Student: The target is a sulfur carrier needed for molybdopterin biosynthesis in Kickxellaceae, or possibly one domain of it. The binder is an antibody Fv, numbered sequentially along each chain.

Target: MVSVKVLYFASARDAAKNLEYETVTLSEDTGPRMTSVVDAITRRHPGLAAVLQTAAFSHNQVYCSGDDLEDIQVKDGDEIGIIPPVSGG

Starting design: VH: DVQLVESGGGLVQPGGSLRLSCTVSGISVSSISITWVRQAPGKGLEYIGYITRGGNTNYADSVKGRFTISKDTSKNTVYLQMNSLRAEDTAVYYCARYRWIQGALDLWGQGTLVTVSS VL: DIQMTQSPSTLSASVGDRVTITCQSSQNLDYGNRLSWYQQKPGKAPKLLIYWASSLQSGVPSRFSGSGSGTEFTLTISSLQPDDFATYYCAGSKYSSRLTFGQGTKLEIK

Structure prediction before any mutation:
């Protein structure tokens, strides 16, 4: 089992019951990837679906895009950021 | 402009092999994800497989073990290697760009016809 | 794998008509709405119309619209034009970039 810490920024926090973070346990048989995390948090917080359409992500403080999610394996203790765009940029 | 062009289609006997190419222009193949979709004559669209920006692949059950997707960054090309071909593999084969932010195939090639017949 | 079922299989309509095509998935799609719609004309590649169930792809006329979430989705053309007679496909995903296509809806001139 792999557990990761998910950080919710801005409108992602609003959609996640105002949590700043939460620990998410992944039970996949094969090495879980960032898509596994996004799937798990969306099941917990259905309101994230709208936020995720335009969000950026981070993996251990390194920015990545949605197109990278299937390529990034996650390990126990990893930190995942959900980073919606901010106005003005 | 980004373009995808398939090539390599043709007539092949059952049990034969064929390699299709999806040549990418206007962008590096290393920065995009490519999905192969086929369409048998008079039929609908069928997912075949994809290759991610990072080189990870996935295949439909109907082709798993027989088809292999790869890419060559020096030629800016994605390949579909088709082995152990069967009559039901007869189709137009398309390559298309997948974008996660859309969850969709936003750019398609023109297709290349593969005919598997005695 | 999910199954995507379109209805109707064939639809006859006239220029100016409002038409609706339905797509149903056997399971909830990723994020409730990762569904796309494509238009295909004979001898041509498919063209993306709608993504995320309701977002209009750049360059697609505003007479096209999409709606729905979860397991049931619709494509609507508010006033048919001659260029709109084609075959339409939905596609959805569950837990990956792997897409499943509906079987298609052929829109024909009445």

What is the site like?

Tutor: It is mostly helical, with acidic Asp39, Asp67, Asp68, Glu70 and Asp71 alongside nonpolar Val38, Phe57 and Leu69. Binder residues are marked VH or VL, and all others are the target's. Every structure and outcome here is a computed prediction, with no experiment behind it.

Student: What does VH Y50A + VL Y95H do? VH Tyr50 packs against Glu70 and hydrogen-bonds to it, while VL Tyr95 rests on Asp39.

Tutor: It is predicted to impair binding, so the starting design remains the incumbent. Neither new residue keeps a steady contact. VH Ser33 picks up a hydrogen bond to Glu70, apparently too little to make up for two tyrosines.

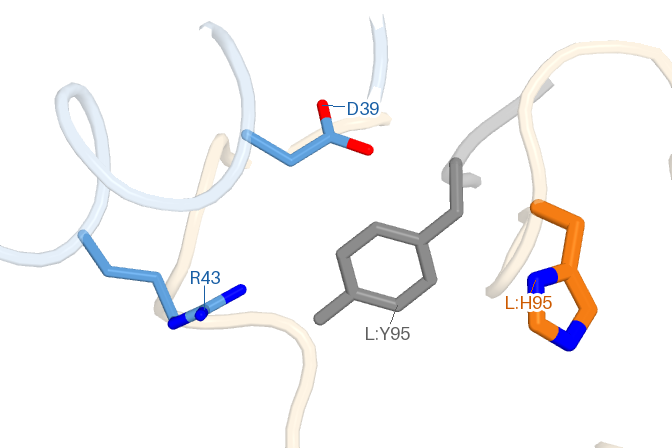
VL Y95H near Asp39 and Arg43, with the old side chain gray, the new one orange and target residues blue. Throughout, dashed lines are the polar contacts of just the one model drawn; only those that persist from model to model count as bonds in the text.

Student: And VH R53A + VH W100Y + VL S55N? VH Arg53 forms salt bridges with Asp67 and Asp68. VH Trp100 lies against Phe57, Gly66, Asp67 and Leu69, and its backbone hydrogen-bonds to Asp67. VL Ser55 has no steady contact.

Tutor: Predicted affinity falls, and the binder's placement becomes uncertain. Removing salt bridges while shrinking a central ring may cost too much.

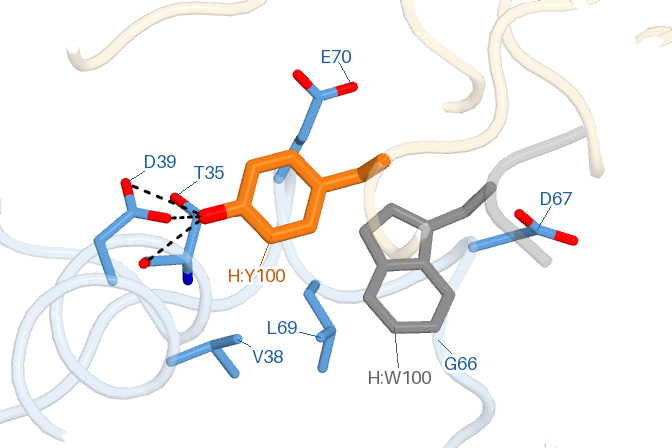
VH W100Y among Thr35, Asp39, Asp67 and Leu69.

Student: What about VH R53T + VH G54L + VL N33R? Besides those salt bridges, this involves the VH Gly54 backbone bond to Asp71 and VL Asn33, which grazes Gln53.

Tutor: This is a far poorer predicted binder, with no reliable pose. Leucine might crowd a loop that approaches Asp71 closely, but the three effects can't be separated.

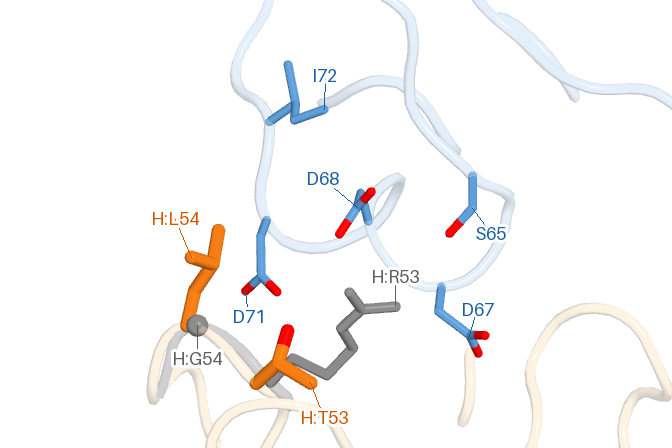
VH R53T + VH G54L laid onto the earlier pose, near Asp67, Asp68 and Asp71.

Student: VH R53A + VH W100R gives up the salt bridges and the ring beside Leu69. What happens?

Tutor: Predicted affinity falls sharply, and no convincing arrangement emerges. Even on an acidic target, arginine probably substitutes badly for a broad ring on nonpolar surface.

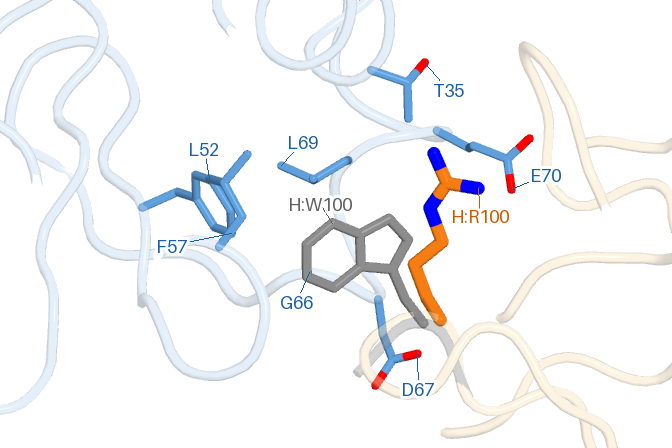
VH W100R laid onto the earlier pose, near Phe57, Asp67 and Leu69.

Student: In VH I101V + VL D30G, the isoleucine just brushes Gln53, and the aspartate sits near the like charge of Asp39. Does that matter?

Tutor: Predicted binding is essentially unchanged, and the incumbent stays. VH Val101 skims Gln53 and Asp67, while VL Gly30 removes the like charge but adds no contact.

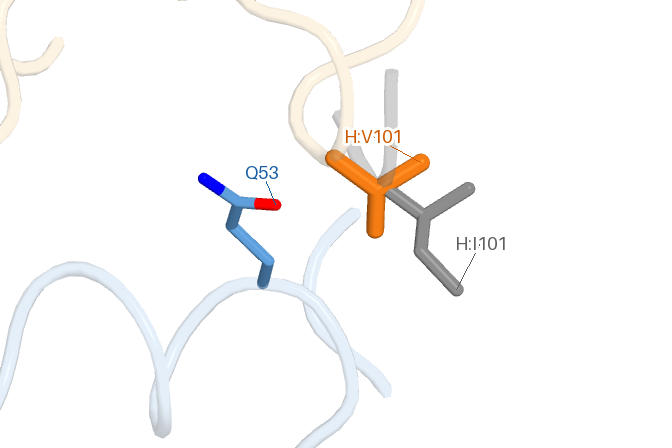
VH I101V beside Gln53.

Student: How does VH R53P + VH W100Y + VL S55N fare? Again the old residues are the salt-bridging arginine, the packed tryptophan and the idle serine.

Tutor: Predicted affinity holds level, so nothing is adopted. The pose shifts: VH Pro53 rests on Asp67, VH Tyr100 meets Thr35 and hydrogen-bonds to Asp39, and VL Arg34 pairs with Asp39. Only VH position 53 differs from the second trial, so proline suits it better than alanine here, perhaps by stiffening the loop.

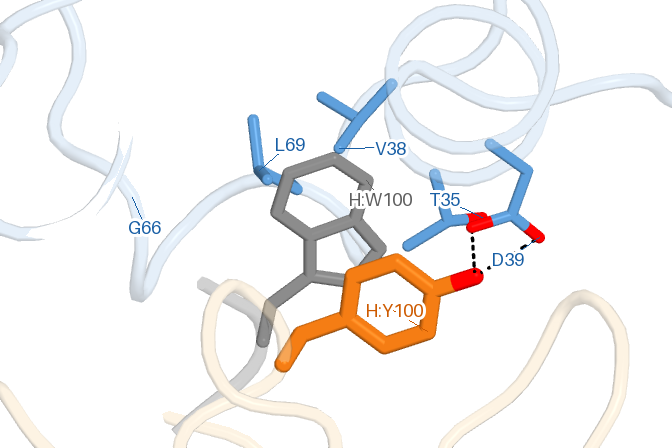
VH W100Y near Thr35, Val38 and Asp39, with the old binder laid onto the new pose.

Student: Take VH W100H + VL Y31F. The tryptophan covers Phe57 and Leu69, and the tyrosine lies on Val38 and Thr42.

Tutor: That is predicted to destabilize the complex greatly, leaving no dependable pose. A smaller, more polar ring or the missing hydroxyl could be responsible.

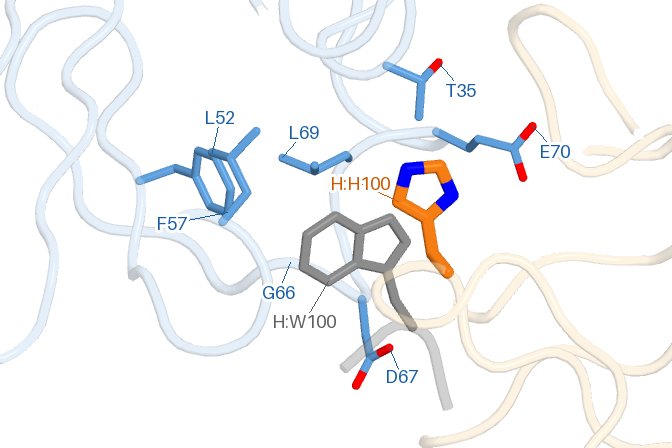
VH W100H near Phe57, Asp67 and Leu69.

Student: Neither old residue in VH S33I + VH T57A holds a steady contact. What follows?

Tutor: The pair is predicted to improve binding and becomes the incumbent. VH Ile33 packs against Asp67, although VH Arg53 loses its salt bridge there, and VH Ala57 stays clear of the target. The added packing is the likelier cause, but it isn't isolated.

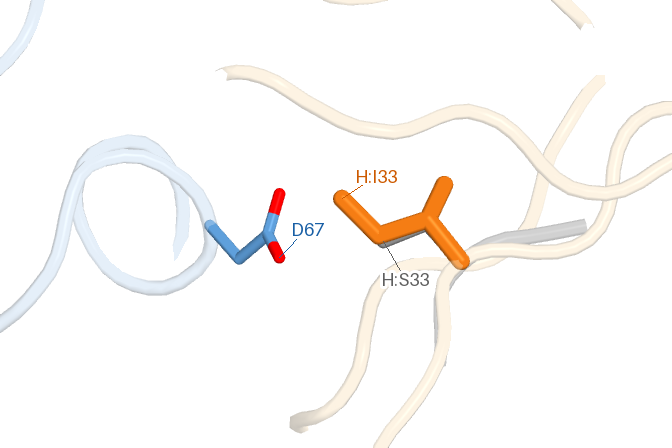
VH S33I beside Asp67.

Student: From there, what of VH W100Y + VL W52N? The VH tryptophan now touches Gly66, Asp67 and Leu69, and the VL one rests on Gln53.

Tutor: It is a poorer predicted binder. VH Tyr100 keeps the same partners, and VL Asn52 hydrogen-bonds to Gln53. Both are smaller, so they may bury less surface.

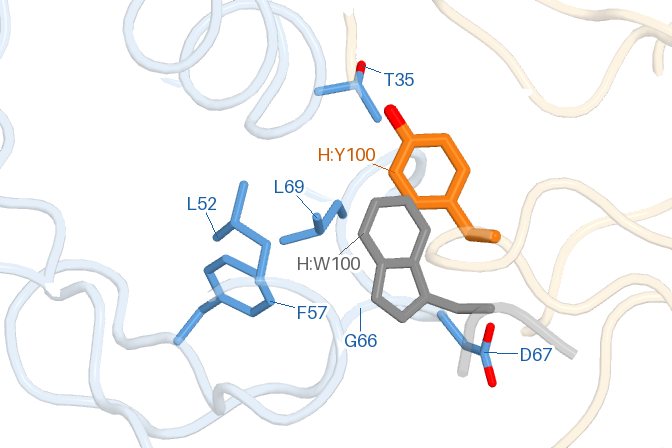
VH W100Y near Gly66, Asp67 and Leu69.

Student: And VH I33Y + VL Y95N, which replaces the side chains lying on Asp67 and Asp39?

Tutor: Predicted affinity falls steeply, and the pose is in doubt. Tyrosine may be too bulky beside Asp67, or asparagine too short to cover Asp39.

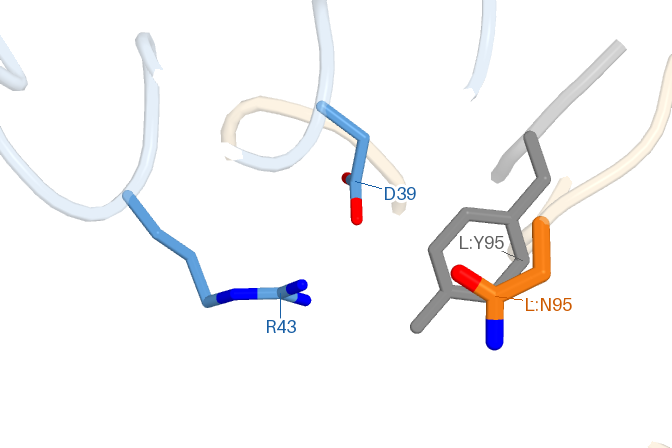
VL Y95N near Asp39 and Arg43.

Student: With VH G54R + VH R99N, the glycine's backbone bonds to Asp71 and the arginine hardly reaches Asp67. What is the result?

Tutor: It is predicted to impair binding severely, with no trustworthy placement. Both trials replacing VH Gly54 go this way, hinting that the loop has no room for a side chain, though both include other replacements.

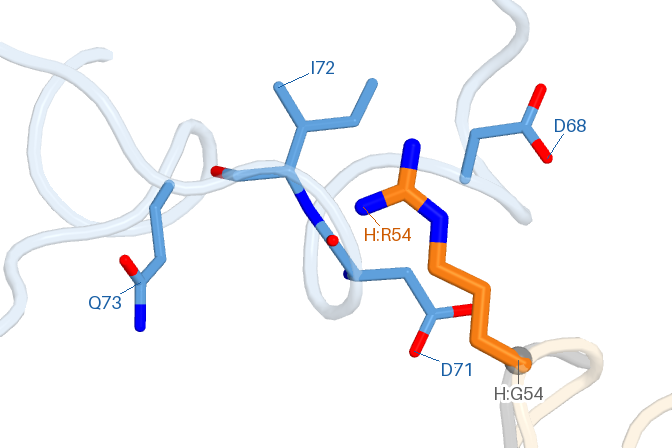
VH G54R laid onto the earlier pose, near Asp68, Asp71 and Gln73.

Student: What about VH R53P + VH R99K + VH A104S? VH Arg53 now hydrogen-bonds to Ser65, packs on Asp67 and pairs with Asp68. VH Arg99 grazes Asp67, and VH Ala104 has no steady partner.

Tutor: This is predicted to stabilize the complex, and it takes over as incumbent. The new residues touch little themselves, but VH Trp100 trades packing on Gly66 and Asp67 for Thr35 and Val38, and VH Ile101 gains Phe57. The benefit may be indirect, through better nonpolar packing.

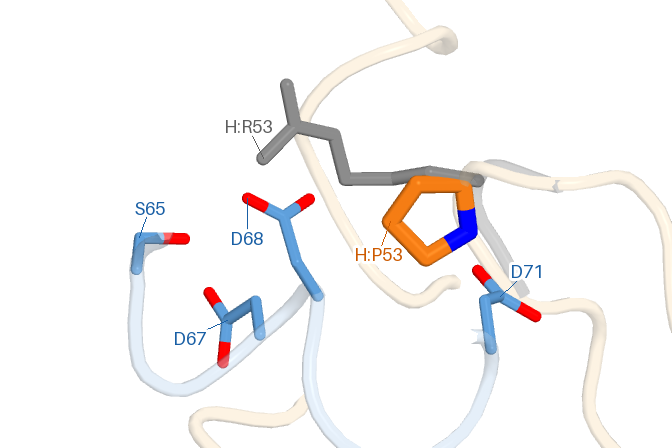
VH R53P near Ser65, Asp67, Asp68 and Asp71.

Student: Does VH I33L + VH K99R change much? The isoleucine presses on Asp67, which the lysine only skims.

Tutor: Predicted affinity falls a long way. VH Arg99 gains a salt bridge to Asp67, yet VH Leu33 leaves that residue and merely brushes Glu70. An earlier incumbent tolerates the arginine, so I suspect leucine's different branching.

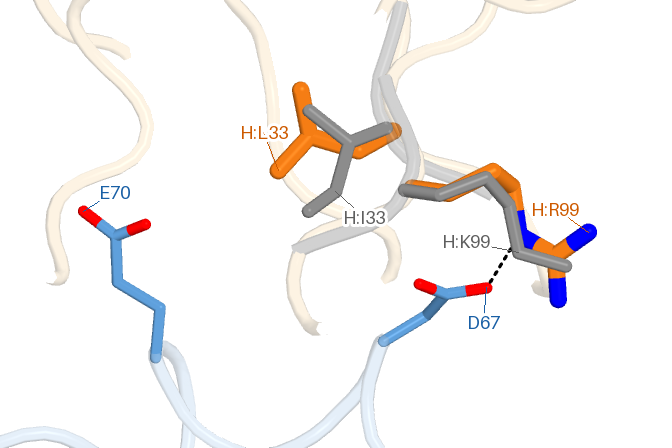
VH I33L + VH K99R near Asp67 and Glu70.

Student: And VH N58H + VL D30S? Neither old residue has a steady contact in the incumbent.

Tutor: It is a better predicted binder, and both replacements carry forward. VL Ser30 hydrogen-bonds to Asp39, VH His58 grazes Glu70, and VL Ser97 regains a backbone bond to Glu70. Since the glycine trial makes no difference, offering Asp39 a donor may matter more than removing a charge.

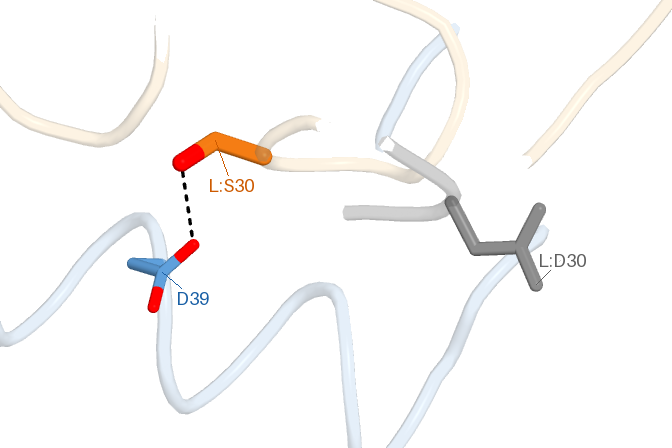
VL D30S beside Asp39, with the old binder laid onto the new pose.

Student: In VH I33S + VH P53L + VL S97Y, both VH residues sit on Asp67, and the serine bonds to Glu70 through backbone and side chain. How does it do?

Tutor: It is predicted to destabilize the complex markedly. VH Leu53 still meets Asp67, but VH Ser33 doesn't, and VH Lys99 loses its salt bridge there. VL Tyr97 reaches the Asp67 backbone but only packs on Glu70. Losses around both acids probably add up.

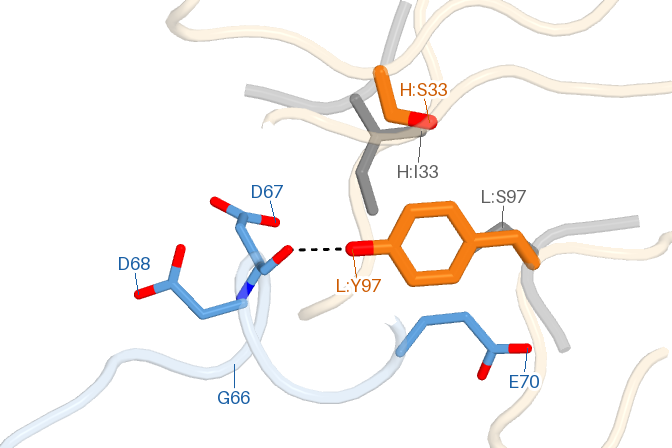
VL S97Y + VH I33S near Asp67, Asp68 and Glu70.

Student: What of VH Y50R + VH P53V + VL S30T, whose old residues engage Glu70, Asp67 and Asp39 respectively?

Tutor: Predicted affinity falls. VH Arg50 forms a salt bridge with Glu70 and VH Val53 stays on Asp67, but VL Thr30 lets go of Asp39 and VH Ile101 leaves Phe57. The charge pair apparently can't cover those losses.

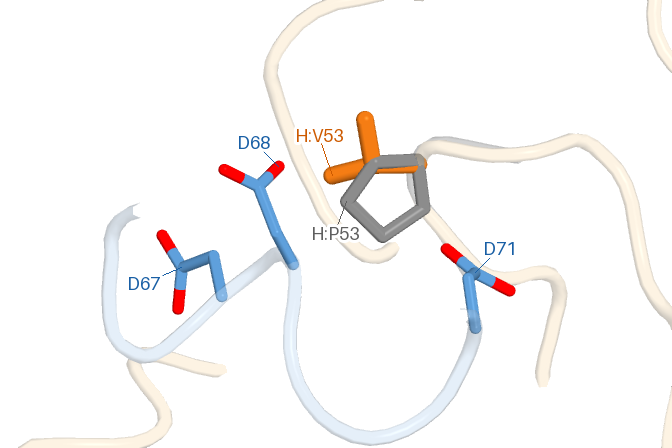
VH P53V near Asp67, Asp68 and Asp71.

Student: And VH Y50F + VL Y95Q? The VH tyrosine hydrogen-bonds to Glu70, while the VL one now only brushes Thr35 and Asp39.

Tutor: The pair is predicted to impair binding. VH Phe50 keeps the packing but cannot make the hydrogen bond, a plausible cause, even though VL Gln95 bonds to Glu28 and rests on Asp39.

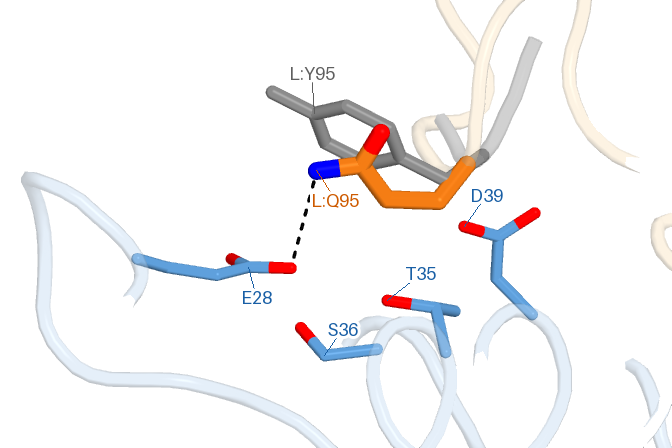
VL Y95Q near Glu28, Thr35, Ser36 and Asp39.

Student: Which design comes out best?

Tutor: The incumbent carrying VH S33I + VH R53P + VH T57A + VH N58H + VH R99K + VH A104S + VL D30S. It is a far better predicted binder than the start, with a confidently modelled interface.

Final design: VH: DVQLVESGGGLVQPGGSLRLSCTVSGISVSSIIITWVRQAPGKGLEYIGYITPGGNAHYADSVKGRFTISKDTSKNTVYLQMNSLRAEDTAVYYCARYKWIQGSLDLWGQGTLVTVSS VL: DIQMTQSPSTLSASVGDRVTITCQSSQNLSYGNRLSWYQQKPGKAPKLLIYWASSLQSGVPSRFSGSGSGTEFTLTISSLQPDDFATYYCAGSKYSSRLTFGQGTKLEIK

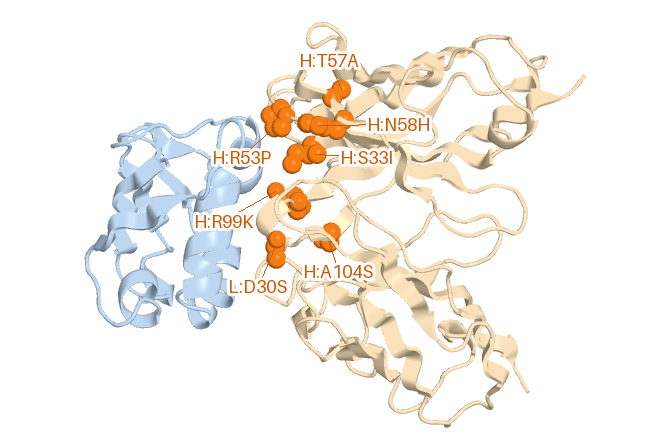
The whole final complex, with the target pale blue, the binder pale orange and side chains that differ from the start as orange spheres.

Student: So what does this target want?

Tutor: The predictions favor snug packing and hydrogen bonds around its acids. Asp67 takes VH Ile33, VH Pro53 and a salt bridge from VH Lys99. Glu70 takes hydroxyls from VH Tyr50 and VL Ser97, as Asp39 does from VL Ser30. Asp71 bonds to VH Thr52, VH Asn56 and the VH Gly54 backbone.

Large rings and nonpolar side chains cover the rest: VH Trp100 on Thr35, Val38 and Leu69, VH Ile101 on Gln53 and Phe57, VL Tyr31 on Val38 and Thr42, and VL Trp52 on Ala49 and Gln53.

Because replacements come in groups, single positions remain uncertain. Still, the predictions discourage shrinking those rings, replacing VH Ile33, VH Gly54 or VL Tyr95, and adding arginine just because the surface is acidic.